Side-chain swaps in a minibinder against 8-oxo-dGTP diphosphatase

Charged and hydrophobic groups sit close together at this site on a gammaproteobacterial 8-oxo-dGTP diphosphatase. A binder has to cover aliphatic and aromatic surface while accommodating lysine, arginine and acidic side chains that are costly to strip of water. All structures and binding effects described here were predicted by computation, and none was measured at the bench.

Target sequence: MSILKEIHVAVGVVKRNDTFFICKRSKEQHQGGLWEFPGGKVEPGESVFEALSRELSEEIGIQVHSSTPFMVIQHRYSDKNVRLDVHLVEDFEGEPLGAEGQECTWVSNEKLDEYDFPKANEEILKKLLKC

Starting binder, 88 residues: SPEEEARHERELQEAIRELMAMLEVLQPGEEEEAIRRFMDAMERLKTAEQRKRLSEWMARELRRRGYEKTAEDVDELGDILDQVFAHQ

Backbone model:
């Protein structure tokens, strides 16, 4: 059975004060050079929190203590189902950085629209940019 | 190695040929099937470079044929699938 039949991804909106931590996609990735929120696949047997804890430690070097559900994005393509669980991550230890060598930055809410994000993140950005 | 690179290139070109053949006969209303076949092809690839090249080619080809909405779906899936495969 295809591993892509049921896709579950956790996305971490890491927030400190009124800023969000974003990372730049490498040129070797699809739509390289655009910005994204860190995250990754929720493995079988993991909760969304467990997946975020693992992924954010690997990608940006932080220890996540808790996360809060922010939104769920779902898509269906025939027999393929895609679910993105987006969580706010405000309770963590360590200073976020590009632990995999990627460029990363903190960006204020007011300046989010100055960064180019993939279309997949559009619903997340719309919710974050609501005034 | 050169041998691995050649093998990966052959795999990519085979996937492109299969998807191109499907696109040549694709009917209106079959866009979800095109996406499904794209995702199956992406799953068979071994490297991030192969997946990047396939998704970029697919989105470009769909746009050339007037399937703009479907091309947007491919771009979105390319991003999502990078996250799925990033730590495998």
């Amino acid at each position: 059975m295809s591993i892509l039949k049921e896709i579950h991804v956790a996305v971490g909106v890491v927030k400190r004060n009124d800023t969000f931590f974003i990372c730049k996609r490498s040129k070797e990735q699809h739509q390289g050079g655009l910005w994204e929120f860190p995250g990754g696949k929720v493995e079988p047997g993991e909760s969304v929190f467990e997946a975020l804890s693992r992924e954010l430690s690997e990608e940006i070097g932080i220890q996540v203590h808790s996360s809060t559900p922010f939104m769920v994005i779902q898509h269906r393509y025939s027999d393929k189902n895609v679910r993105l669980d987006v969580h706010l991550v405000e309770d963590f230890e360590g200073e976020p950085l590009g632990a995999e060598g990627q460029e990363c930055t903190w960006v204020s809410n007011e300046k989010l629209d100055e960064y180019d994000f993939p279309k997949a993140n559009e619903e997340i950005l719309k919710k974050l940019l609501k005034c | 190695s050169p041998e691995e690179e050649a093998r990966h290139e052959r795999e990519l070109q085979e996937a492109i040929r299969e998807l191109m053949a499907m696109l040549e006969v694709l009917q209106p209303g079959e866009e979800e099937e095109a996406i499904r076949r794209f995702m199956d092809a992406m799953e068979r690839l071994k490297t991030a470079e192969q997946r990047k090249r396939l998704s970029e080619w697919m989105a470009r080809e769909l746009r050339r044929r007037g399937y703009e909405k479907t091309a947007e779906d491919v771009d979105e899936l390319g991003d999502i699938l990078d996250q799925v495969f990033a730590h495998q």

The binder met the target through its second, third and fourth helices. Each mutant carried one swap and was compared with the current lead, initially the starting design.

E72→P left predicted binding about the same. In helix 4, the binder's glutamate had formed a salt bridge with target K119. Proline still rested against that lysine, without the charge pairing.

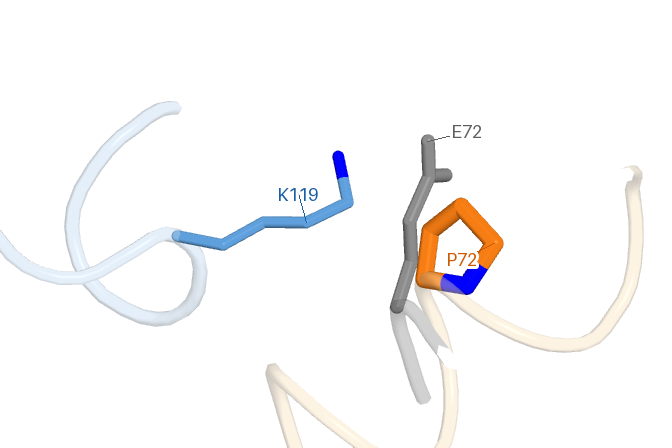
E72→P beside target K119, with the old side chain in gray, the new one in orange and the target in blue. The close-ups each come from a single predicted structure, whose polar contacts are dashed; the text follows the consensus of the predictions, so the two can differ.

E72→L also made no appreciable difference to predicted binding. Leucine gave up the salt bridge and only grazed target K119, suggesting that this ion pair contributed little.

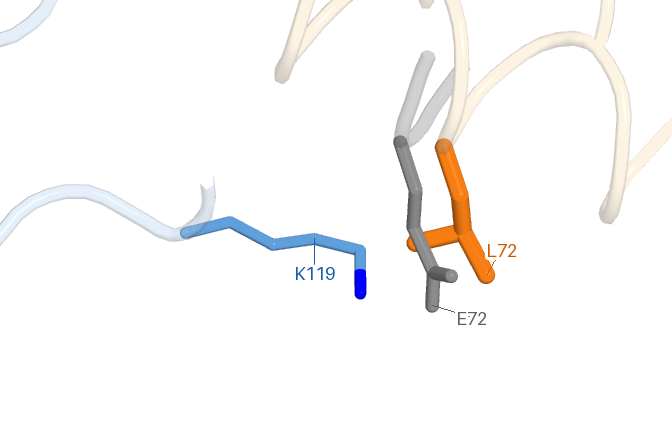
E72→L with target K119.

K52→Q, in helix 3, was predicted to leave binding unchanged. The lysine had lain against target E28 and Q29, whereas glutamine scarcely reached E28. New hydrogen bonds elsewhere, to target E100 and the K119 backbone, may have offset the loss.

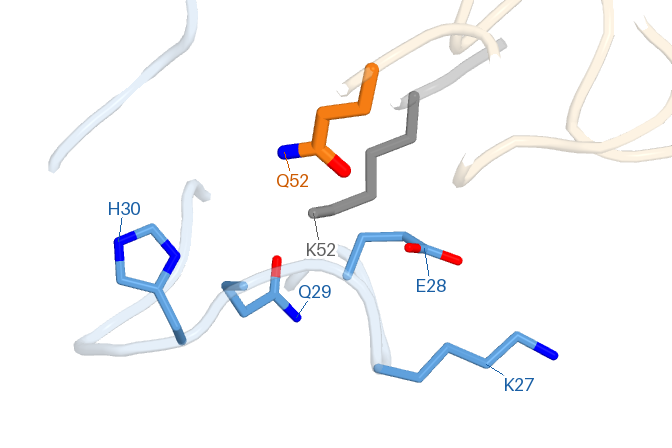
K52→Q with target K27, E28, Q29 and H30.

S55→R was predicted to diminish binding. Arginine kept the helix 3 serine's hydrogen bond to target H30 and added packing against it, so the contacts did not explain the decline.

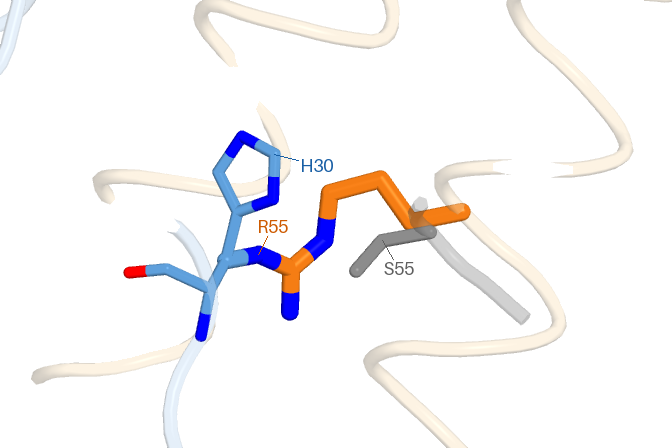
S55→R beside target H30.

R36→S was predicted to boost binding, and this mutant became the current lead. The helix 2 arginine had leaned on target S78 and K80, while serine hydrogen-bonded to target D79 and K80. Binder E32 and E33 gained hydrogen bonds to target S78, although binder D79 lost its salt bridge with target R25. Removing a bulky positive group from beside a lysine probably let the helix settle against this loop.

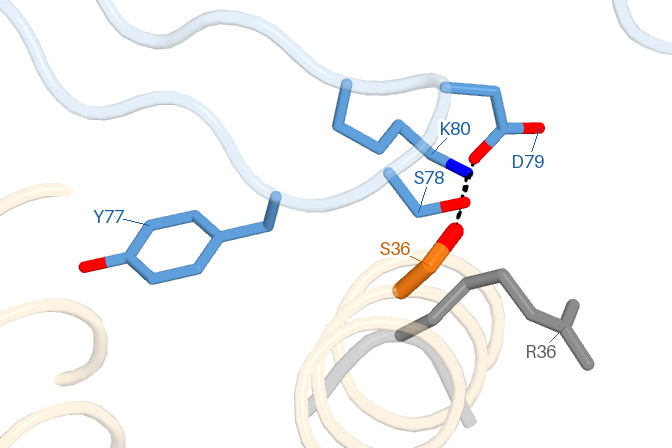
R36→S with target Y77, S78, D79 and K80.

With E33→I, predicted binding held steady. Isoleucine could not keep the glutamate's new hydrogen bond to target S78 and hardly touched that residue, so the bond appeared dispensable.

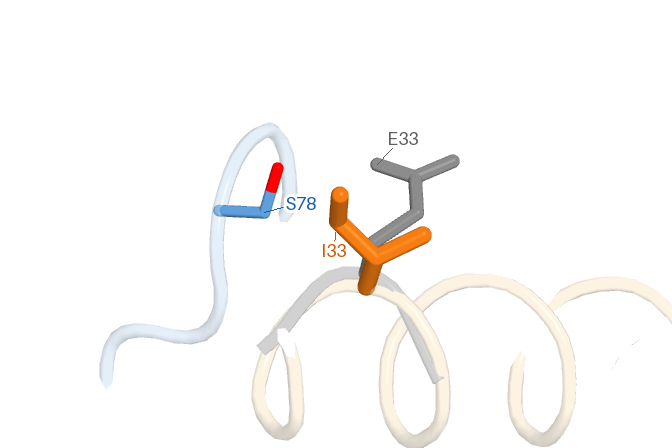
E33→I beside target S78.

E32→W diminished predicted binding. The glutamate had contacted target Y77 and S78 and hydrogen-bonded to the S78 backbone. Tryptophan retained only the packing against S78, and binder E33 lost its hydrogen bond too. The large ring may have fitted poorly along the loop.

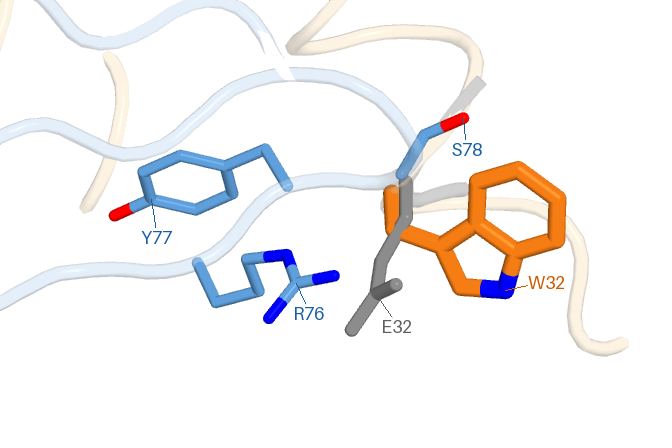
E32→W with target R76, Y77 and S78.

D40→A was predicted to diminish binding sharply. The helix 2 aspartate had formed a salt bridge with target K80, and alanine made no lasting contact. Binder E32, E33 and S36 also lost contacts with target Y77, S78 and D79, respectively, suggesting that the bridge anchored this whole stretch.

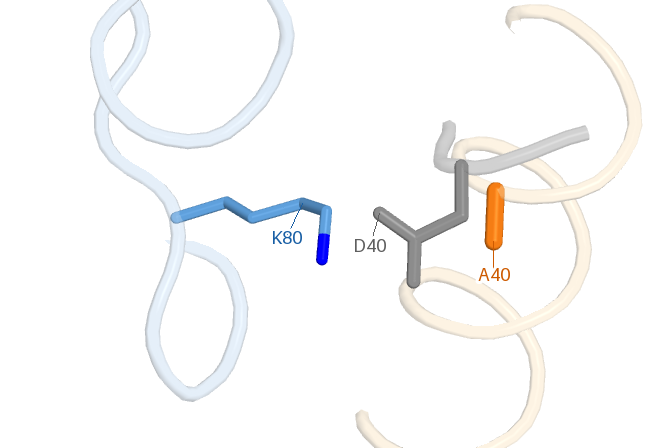
D40→A beside target K80.

E72→V had essentially no effect on predicted binding. Valine replaced the salt bridge to target K119 with simple packing, in keeping with the tolerance for proline and leucine here.

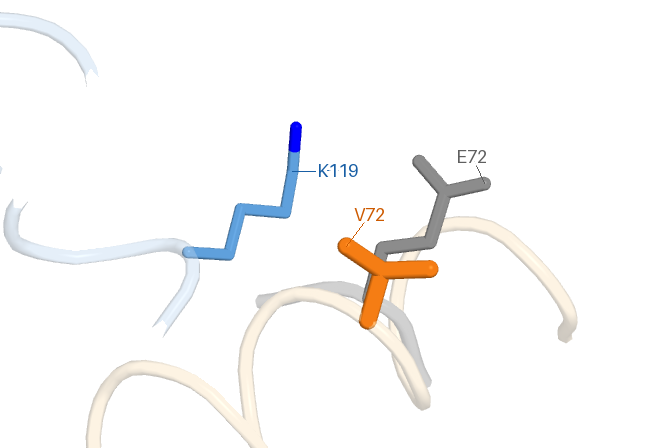
E72→V with target K119.

For D73→F, the prediction was diminished binding. The helix 4 aspartate had sat against target Y77, but phenylalanine barely met that ring, and binder D79 lost its hydrogen bond to target Q31. The geometry apparently did not allow the two aromatic rings to stack.

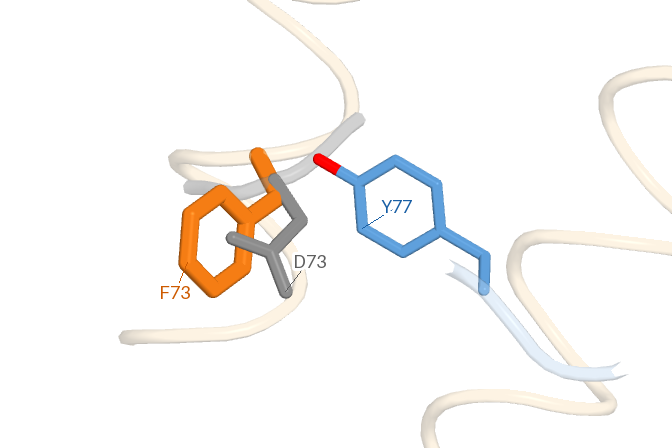
D73→F beside target Y77.

E76→K left predicted binding roughly level. The helix 4 glutamate had hydrogen-bonded to target H75 and touched A120. Lysine lay against target K119 instead, and binder E72 lost its salt bridge there. The contacts did not show why this charge reversal was tolerated.

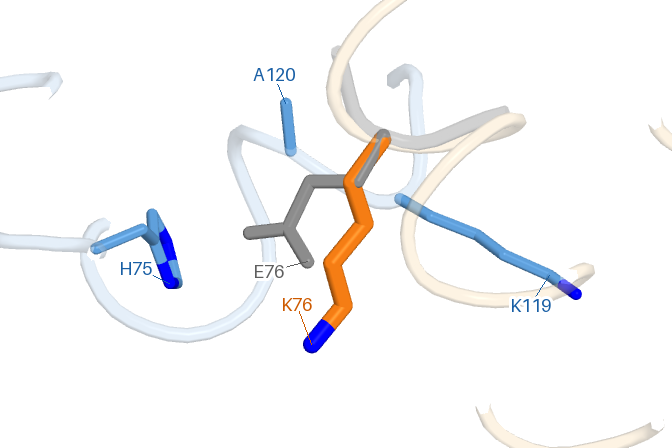
E76→K with target H75, K119 and A120.

E32→A was predicted neither to boost nor to diminish binding. Alanine lost the contacts with target S78 but, unlike tryptophan, stayed against Y77. That contact may have mattered more than the hydrogen bond, though a restored salt bridge between binder D79 and target R25 could also have compensated.

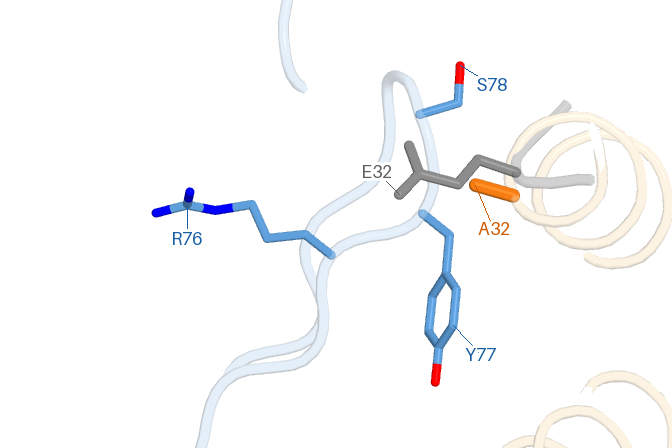
E32→A with target R76, Y77 and S78.

D82→Y hardly shifted predicted binding. This helix 4 position kept its contact with target Q29 but lost its salt bridge to target R25. Binder D79 paired with the arginine instead, which may have covered the loss.

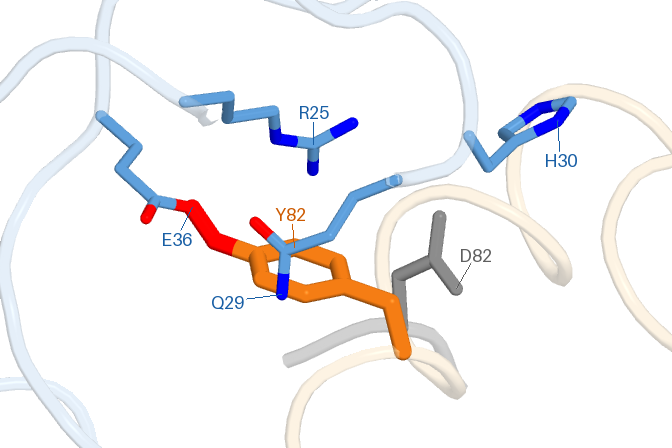
D82→Y with target R25, Q29, H30 and E36.

K69→E was neutral for predicted binding. Neither side chain made a persistent target contact from this part of helix 4, presumably why the sign of the charge mattered little.

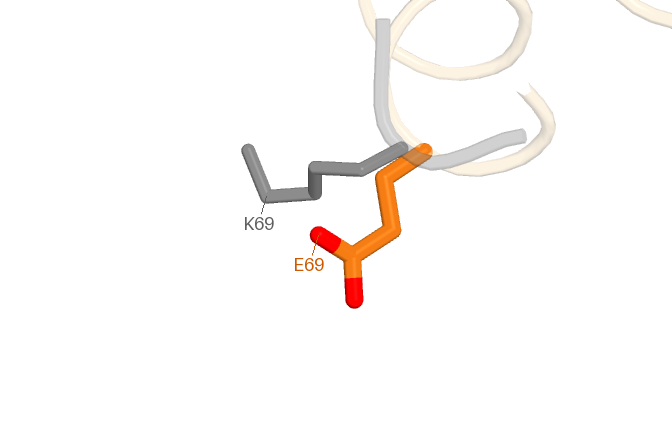
K69→E, with no target residue near enough to be drawn.

After E49→H, predicted binding stayed about where it was. A hydrogen bond between the helix 3 backbone and that of target E28 disappeared, and histidine found no stable partner. This contact seemed to carry little weight.

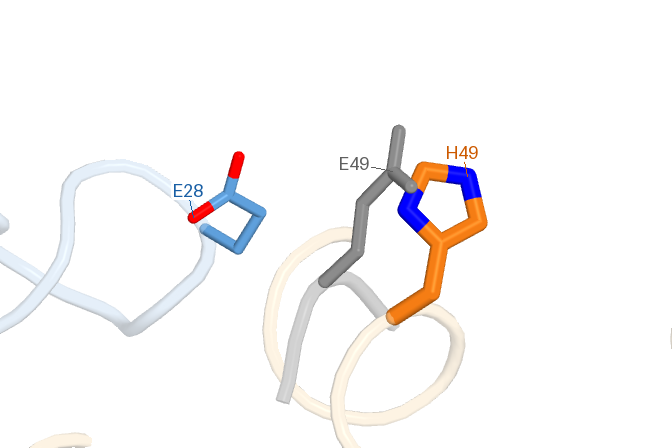
E49→H beside target E28.

D79→V boosted predicted binding and joined R36→S in the current lead. The helix 4 aspartate had touched target H30, P118 and A120 and hydrogen-bonded to Q31. Valine nestled against target R25, Q31, P118 and A120, while binder D75 gained hydrogen bonds to target H30 and Q31. A nonpolar side chain likely suited the proline and alanine surface better than a carboxylate, which pays a penalty for shedding water.

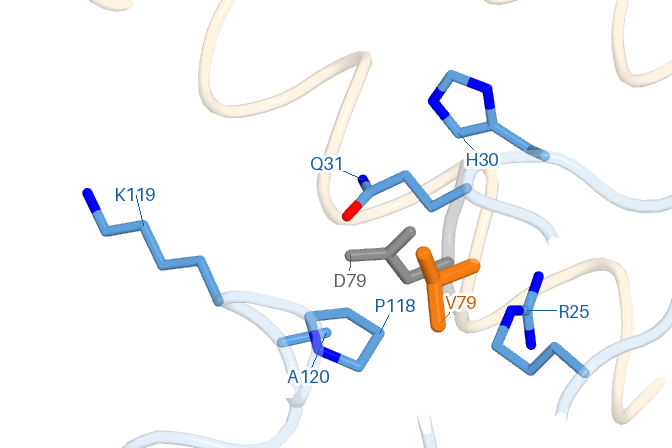
D79→V with target R25, H30, Q31, P118, K119 and A120.

V84→A was predicted to boost binding and was carried into the current lead. The helix 4 valine had pressed against target I7 and K41, whereas alanine only brushed these and V9. Binder M39 gained contact with target V82, and binder A48 with target Q29, although binder E72 lost its salt bridge and a few other contacts shifted. The smaller side chain may have let the helices seat better, since its own contacts did not explain the gain.

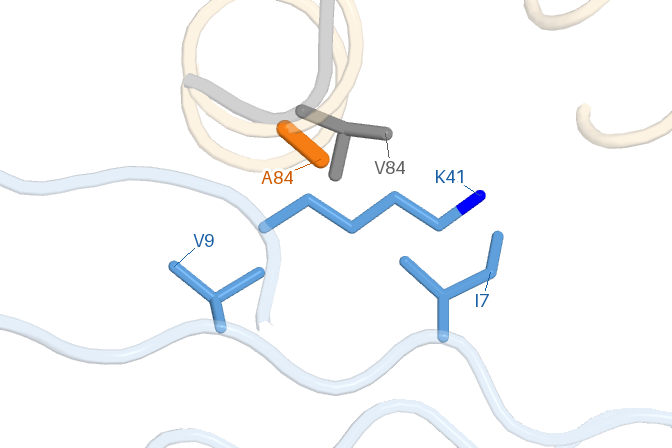
V84→A with target I7, V9 and K41.

The best design overall was R36→S + D79→V + V84→A. Together these swaps were predicted to boost binding greatly over the start, and the interface was modelled with confidence.

Final binder sequence: SPEEEARHERELQEAIRELMAMLEVLQPGEEEEAISRFMDAMERLKTAEQRKRLSEWMARELRRRGYEKTAEDVDELGVILDQAFAHQ

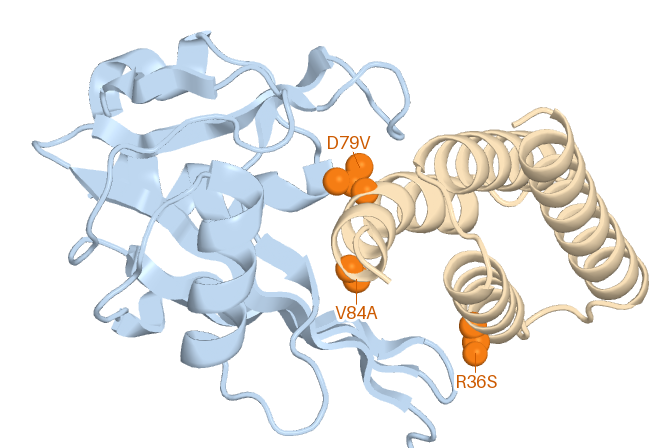
The whole final complex, with the target in pale blue, the binder in pale orange and side chains that differ from the start as orange spheres.

The predictions favored a close fit to the target segment from Y77 to K80. The clearest requirement was the aspartate at binder position 40, paired with target K80, and a small hydrogen-bonding serine was preferred to arginine at 36. Binder E32, I35, D73 and L77 surrounded target Y77. Along helix 4, the predictions favored a compact hydrophobic residue at 79, against target P118 and A120, and a small one at 84, near target I7 and K41. The final model also placed binder M39, L81 and F85 on target I7, and binder I80 on target L84 and A120, though these positions were never varied.

The swaps to avoid, by these predictions, were removal of the acid at binder position 40, bulky aromatics at 32 or 73, and arginine at 55. Binder positions 33, 49, 52, 69, 72, 76 and 82 tolerated the replacements tried, so a modelled salt bridge or hydrogen bond did not by itself mark a residue as essential.